Substitutions in a nanobody designed against a secreted Paracoccaceae protein

Target, a secreted protein from Paracoccaceae (possibly a single domain of it): MRIAALIALVASPALGADDRPLSAEAFAALTTGRTITYSSGGIYYGTEQYLPGRRVIWTFGDYCQEGRWDARDDMICFTYEDDEAPSCWIFRRRADGLAAWDDDDPEGEPLVSTYQSRAPMACGPEVGV

Starting binder, a 126-residue nanobody: QVQLVESGGGLVQAGDSLRLSCAASGRTDSLKMMAWFRQAPGKEREFVAAIKLRSGTTYYADSVRGRFTISKDNAKNTVNLRMNSLKSEDTAIYYCAASLRNLSPGYKHEGVYDYWGQGTQVTVSS

Computed backbone of the complex, before any changes:
Amino acid sequence: MRIAALIALVASPALGADDRPLSAEAFAALTTGRTITYSSGGIYYGTEQYLPGRRVIWTFGDYCQEGRWDARDDMICFTYEDDEAPSCWIFRRRADGLAAWDDDDPEGEPLVSTYQSRAPMACGPEVGV
Amino acid sequence: QVQLVESGGGLVQAGDSLRLSCAASGRTDSLKMMAWFRQAPGKEREFVAAIKLRSGTTYYADSVRGRFTISKDNAKNTVNLRMNSLKSEDTAIYYCAASLRNLSPGYKHEGVYDYWGQGTQVTVSS
């Protein structure tokens, strides 16, 4: 019920694209509990699982990296284990998903969410043991 | 569709400098990122440095930060690695790699790079 009541299209005057960068709270509301696939220019880019506590698991399609996100200014910044610097993105709401621009290339091709689910991400070779 | 050819390897003494080059040919307009990896005898291949081709943003492994510089030559689709203050532990085969995606995160992981060169040997004698 609460998630269904948060169908932003009914409550929002904005139709389709929204140019406002997402706040930390809005981003969390749209992502936590979901596994979201992103594409760039129509080609698969990667998949991110969003967990409670601003934790994430990312894959480019081969293996998974665990990390966390934080808000900084108008950006959502991701830090993954063994990374030396955060990866920062400007996220915007779209009619049926999210769009994200690399802060290093804000004029470039954005990532666009193409699929999402509540299923956990399948990660790497199953250690299985 | 993309070929990468490394050059500039060789035998040098500790404290010397060396410049490696990686020339990209073929369908290079789709490349987003290039990197150097290295593999020492008996060790796994490890990340050295990377550069985003559009923005020029650079990344370095801790072991080389301050000594190595990655740069690009836009006119020639070439990425260079200037290696200063070389040490014996820098002895390795150096590989150029390229990706169709900006790898931030993930630039340290060899499995996410789409294209690889054949490697060039760097040997640092003490």

The site combined aromatic strand residues of the target, including Tyr45 and Trp58, with loops carrying Phe60, Tyr63 and the acidic Asp62, Glu84, Asp104 and Asp105. In the starting design, the binder's CDR3 lay against the aromatic surface, while Lys52 and Arg54 of its CDR2 formed salt bridges with target Asp102 and Asp105, respectively. Numbering is sequential along each chain, with no antibody scheme applied.

All structures and binding effects described here were predicted by computation, and none is an experimental result. Each mutant was made from the current lead, initially the starting design, and compared with it.

Tyr107Phe, in CDR3, left predicted binding about the same. The tyrosine had only grazed target Glu84, and the phenylalanine made no persistent contact, so the hydroxyl seemed to contribute little. The starting design remained the lead.

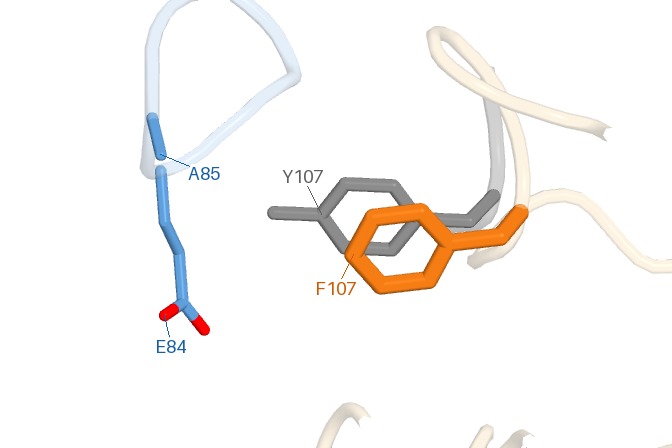
Tyr107Phe near target Glu84 and Ala85, with the old side chain in gray, the new one in orange and target residues in blue. These views use one predicted model apiece and draw its polar contacts as dashes; only those that persist from model to model count as bonds in the text.

His109Arg, also in CDR3, came out ahead in the prediction. Histidine had simply rested against target Tyr63. Arginine lay against Phe60, Tyr63 and Gln65, formed a salt bridge with target Asp62, and hydrogen-bonded to Gln65 and to both the side chain and backbone of Tyr63. Its long chain and flat, charged tip probably suited a patch that mixes aromatic rings with hydrogen-bond acceptors. This mutant became the current lead.

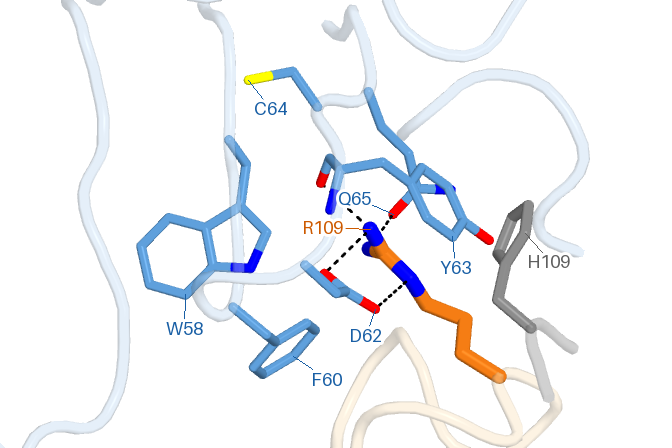
His109Arg with target Phe60, Asp62, Tyr63 and Gln65.

Ser104Phe/Arg109Thr was strongly disfavored by the calculation. At binder position 104 in CDR3, hydrogen bonds to target Ser87 gave way to packing against Phe78, Tyr80 and Ser87, plus a backbone hydrogen bond to Tyr45. Thr109 kept none of the arginine's contacts, and the binder shifted on the target. Losing the arginine was a plausible cause, but the two substitutions could not be separated, and neither was kept.

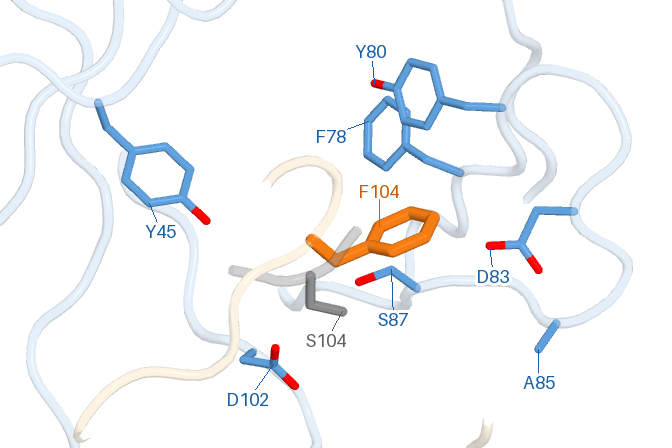
The Ser104Phe substitution with target Tyr45, Phe78, Tyr80 and Ser87.

With Ser55His in CDR2, predicted binding was much weaker. Serine had sat against target Asp105, whereas histidine leaned on Asp104 and hydrogen-bonded to its backbone. Nearby, binder Arg54 lost its contacts with target Glu107 and Gly108, and binder Thr57 no longer packed against Asp104. The ring may have been too bulky beside this loop, although the contacts did not fully explain so large a drop. Ser55 stayed.

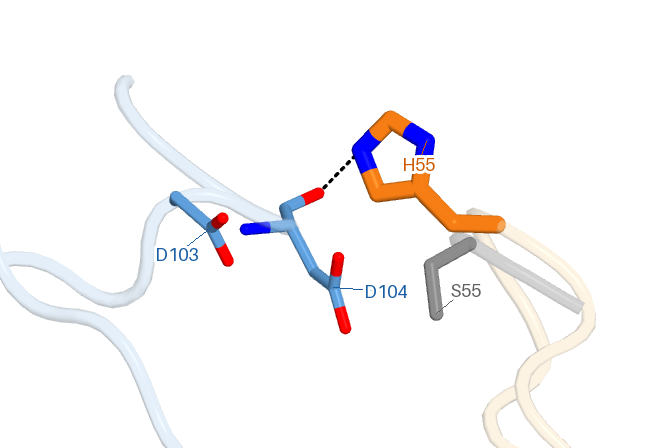
Ser55His near target Asp103 and Asp104, with the old binder laid onto the new pose.

Gly106Tyr, in CDR3, ranked far worse. The glycine had been in marginal contact with target Phe60, and the mutant could not be placed on the target with confidence, so its contacts could not be interpreted. The loop may have needed glycine's flexibility or lacked room for a ring. The lead was unchanged.

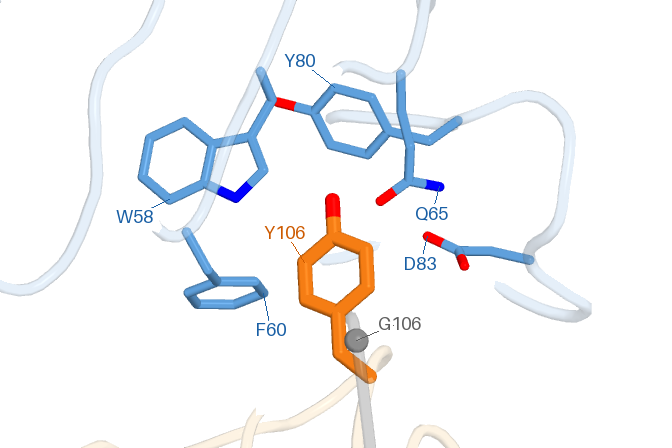
Gly106Tyr with target Trp58, Phe60, Gln65 and Tyr80.

The predicted effect of Lys52His in CDR2 was strongly negative. In the current lead, the lysine formed salt bridges with target Asp102 and Asp104, while the mutant gave no reliable binding arrangement. Histidine is shorter and mostly uncharged at neutral pH, which probably made it a poor partner for these carboxylates. Lys52 was retained.

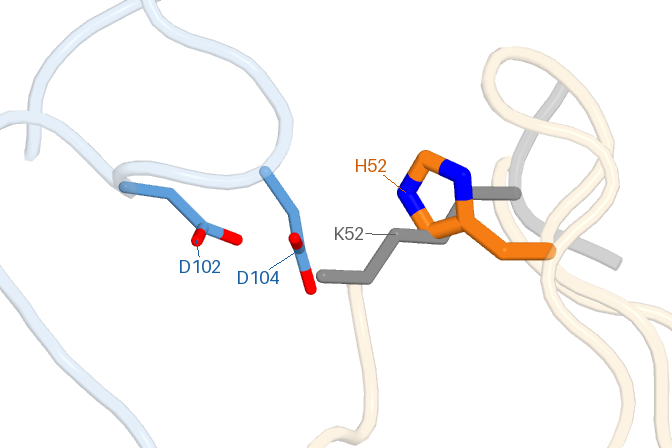
Lys52His with target Asp102 and Asp104.

For Pro105His in CDR3, predicted binding was much stronger. Proline had contacted target Tyr80, Asp83 and Ser87, and histidine instead lay among Trp58, Phe60, Tyr80 and Asp83. Its neighbor on the binder, Ser104, exchanged its hydrogen bonds to target Ser87 for one to Asp102. The gain could have come from the new side chain or from releasing proline's constraint on the backbone. The mutant became the current lead, carrying Arg109 and His105.

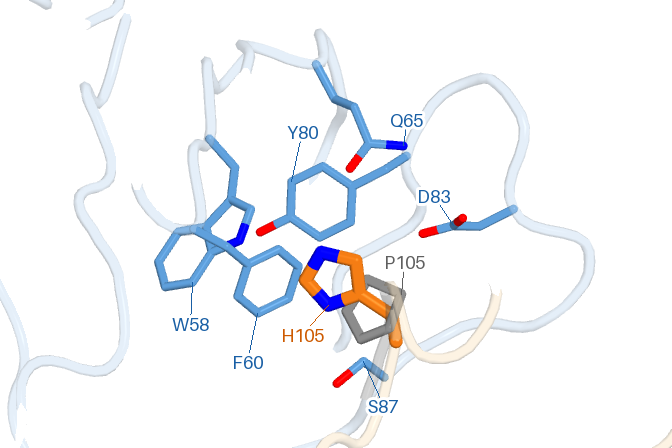
Pro105His with target Trp58, Phe60, Tyr80, Asp83 and Ser87.

His105Ser ranked about level with that lead. Serine gave up the aromatic packing and only brushed target Phe60 and Ser87, while binder Lys52 moved from target Asp102 and Asp104 to Asp105. Since such a small residue did about as well, the earlier gain probably owed more to removing proline than to adding a ring. His105 stayed in the lead.

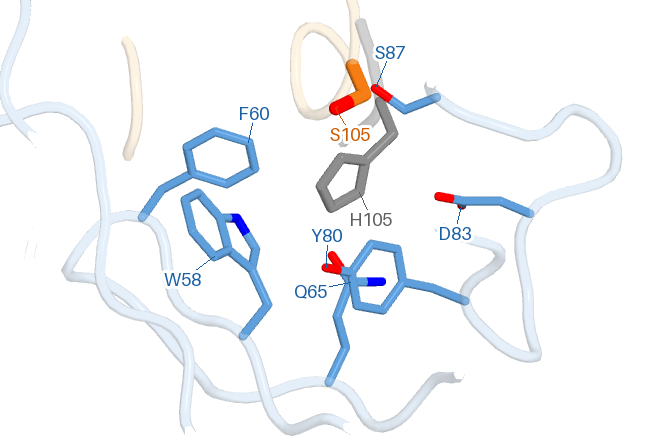
His105Ser with target Trp58, Phe60, Tyr80 and Ser87.

Lys52Ile came out behind in the prediction. Isoleucine packed against target Asp104 and Asp105 but could not replace the lysine's salt bridges. New hydrogen bonds from binder Ser55 and Thr57 to the Asp104 backbone apparently did not compensate. Together with the histidine result, this suggested that the acidic loop called for a positive charge at binder position 52, and lysine was kept.

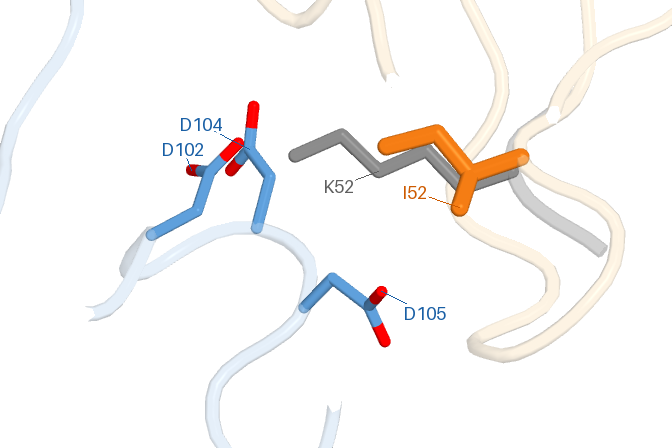
Lys52Ile with target Asp102, Asp104 and Asp105.

The calculation favored Ser55Asn/Leu103Met. In CDR2, serine had rested against target Asp104 and Asp105, and asparagine kept only a light contact with Asp105. In CDR3, leucine had packed against target Phe60, and the longer, more flexible methionine reached Tyr45 as well. Binder Lys52 switched its salt bridging to target Asp105, which also gained a hydrogen bond from binder Asn102. Methionine's fit against aromatic rings may have helped, but neither substitution was tested alone. Both were carried into the new lead.

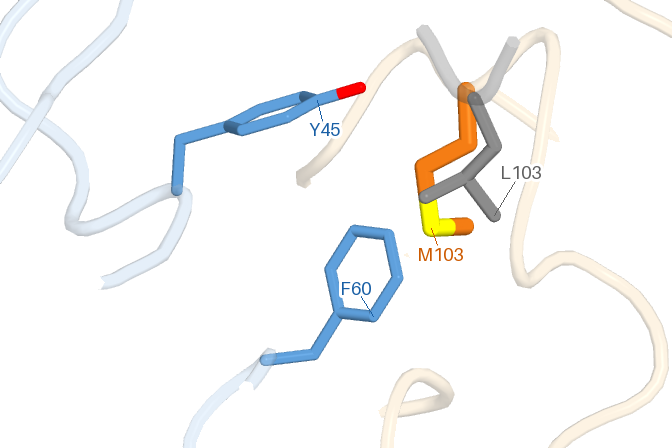
The Leu103Met substitution with target Tyr45 and Phe60.

Arg109Ser made predicted binding far weaker. Serine still touched target Tyr63 and hydrogen-bonded to Asp62, but the salt bridge, the Phe60 packing and the hydrogen bonds to Tyr63 and Gln65 were gone. Binder Met103 also lost contact with target Tyr45. A short, neutral side chain seemed unable to span this patch, and the substitution was dropped.

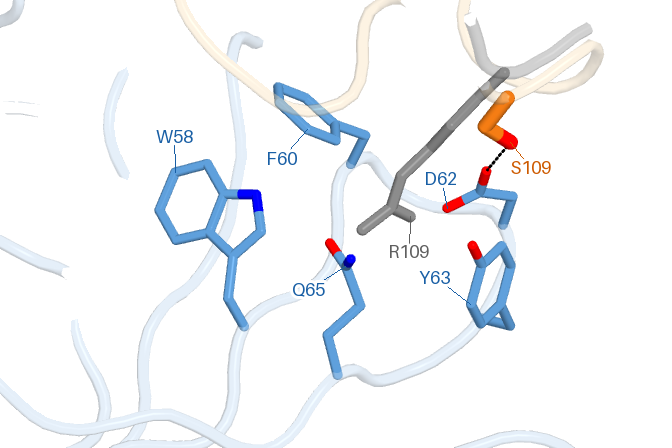
Arg109Ser with target Phe60, Asp62, Tyr63 and Gln65.

Arg109Lys ranked worse than the current lead. Despite its positive charge, lysine retained only the packing against target Tyr63, with no salt bridge to Asp62. Charge alone therefore appeared insufficient, and the shape and hydrogen-bond donors of the guanidinium group probably mattered too. Arg109 remained.

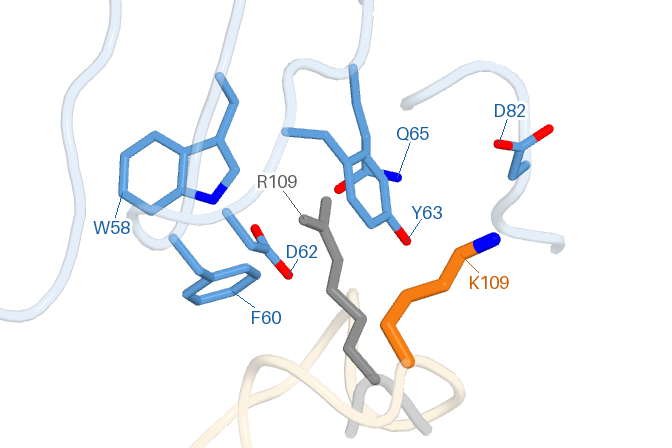
Arg109Lys with target Phe60, Asp62, Tyr63 and Gln65.

Arg54His/His105Glu had essentially no predicted effect. In CDR2, the salt bridge from position 54 to target Asp105 became a hydrogen bond, with added packing against Glu107. In CDR3, His105 had by this stage been touching target Ser87 and hydrogen-bonding to Asp104, whereas glutamate made only glancing contacts with Tyr45, Phe60 and Ser87. Both positions looked tolerant, although opposing effects could have cancelled. Neither substitution was adopted.

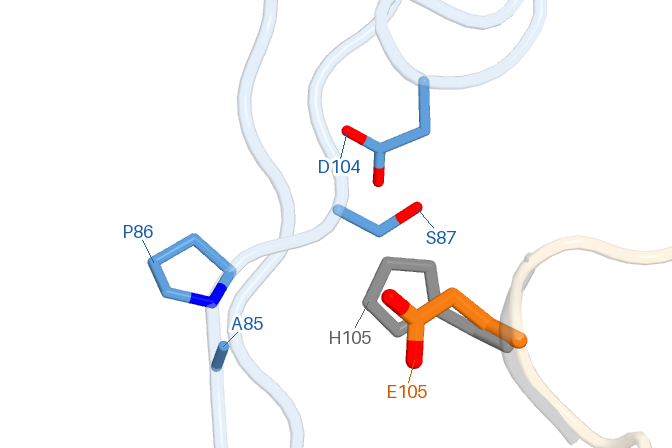
The His105Glu substitution with target Ala85, Pro86, Ser87 and Asp104.

The predicted effect of Val112Ile in CDR3 was negative. Both side chains packed against target Phe60, so the extra carbon found no new partner. Elsewhere, binder Lys52 moved from target Asp105 to Asp102, and binder His105 lost its hydrogen bond to Asp104. The fit near Phe60 may already have been snug, but the contacts gave no clear explanation. Valine was kept.

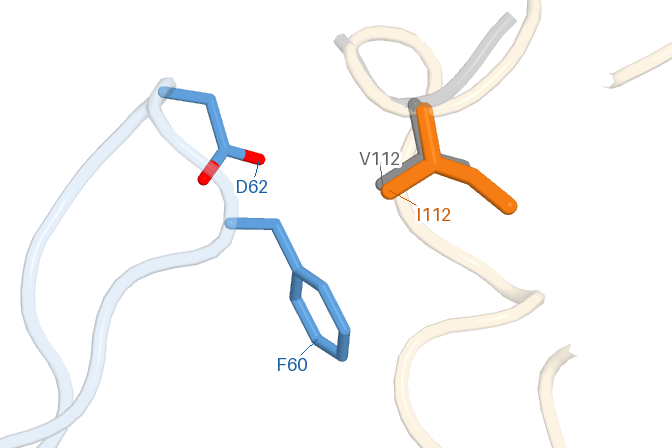
Val112Ile with target Phe60 and Asp62.

Arg54Tyr, in CDR2, was neither favored nor disfavored by the calculation. In place of the salt bridge, tyrosine packed against target Asp105 and hydrogen-bonded to it and to the backbone of Gly108. As with histidine at this position, a neutral hydrogen-bond donor seemed an adequate substitute for the charge. The lead kept Arg54.

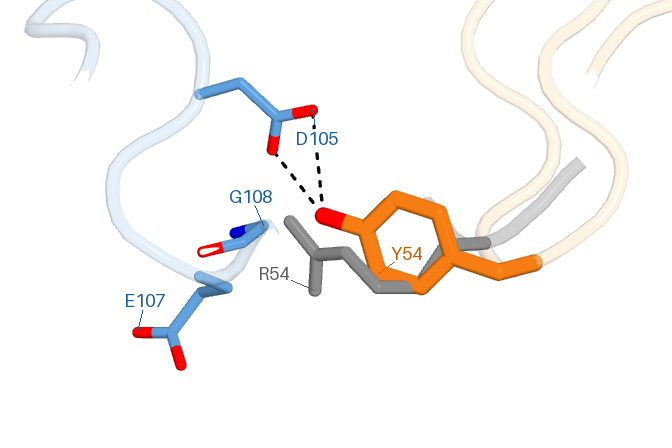
Arg54Tyr with target Asp105, Glu107 and Gly108.

The best design overall was Ser55Asn/Leu103Met/Pro105His/His109Arg. Its predicted binding was much stronger than that of the starting design, and its interface was modelled with confidence.

Final sequence: QVQLVESGGGLVQAGDSLRLSCAASGRTDSLKMMAWFRQAPGKEREFVAAIKLRNGTTYYADSVRGRFTISKDNAKNTVNLRMNSLKSEDTAIYYCAASLRNMSHGYKREGVYDYWGQGTQVTVSS

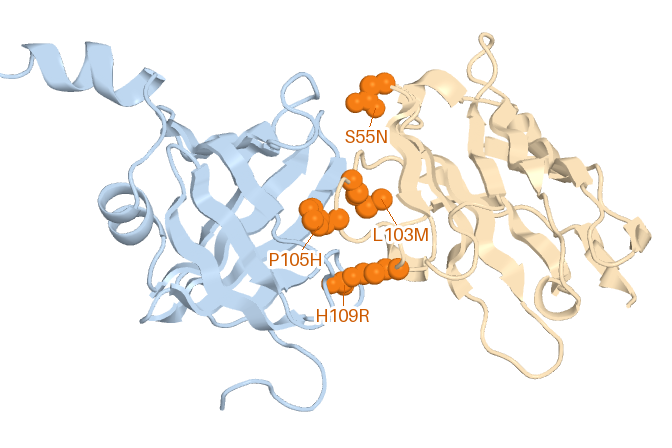
The final complex, with the target in pale blue, the binder in pale orange and the side chains that differ from the start as orange spheres.

Against this target, the predictions favored a binder that covers the aromatic surface with CDR3 and supplies positive charge to the acidic loops. The clearest preferences were arginine at binder position 109, engaging target Phe60, Asp62, Tyr63 and Gln65, and lysine at position 52, facing the loop from Asp102 to Asp105. Binder Arg101, which was never varied, and Met103 covered target Tyr45 and Phe60, while Val112 also met Phe60 and was preferred to isoleucine. Met103 was favored as a pair with Asn55. Position 105 did much better with histidine than with proline, and serine served about equally well. Position 54 accepted arginine or tyrosine, each able to donate a hydrogen bond to target Asp105, and position 107 accepted tyrosine or phenylalanine. The predictions argued against replacing Arg109 with serine or even lysine, removing the charge at 52, restoring proline at 105, or introducing histidine at 55 or tyrosine at 106.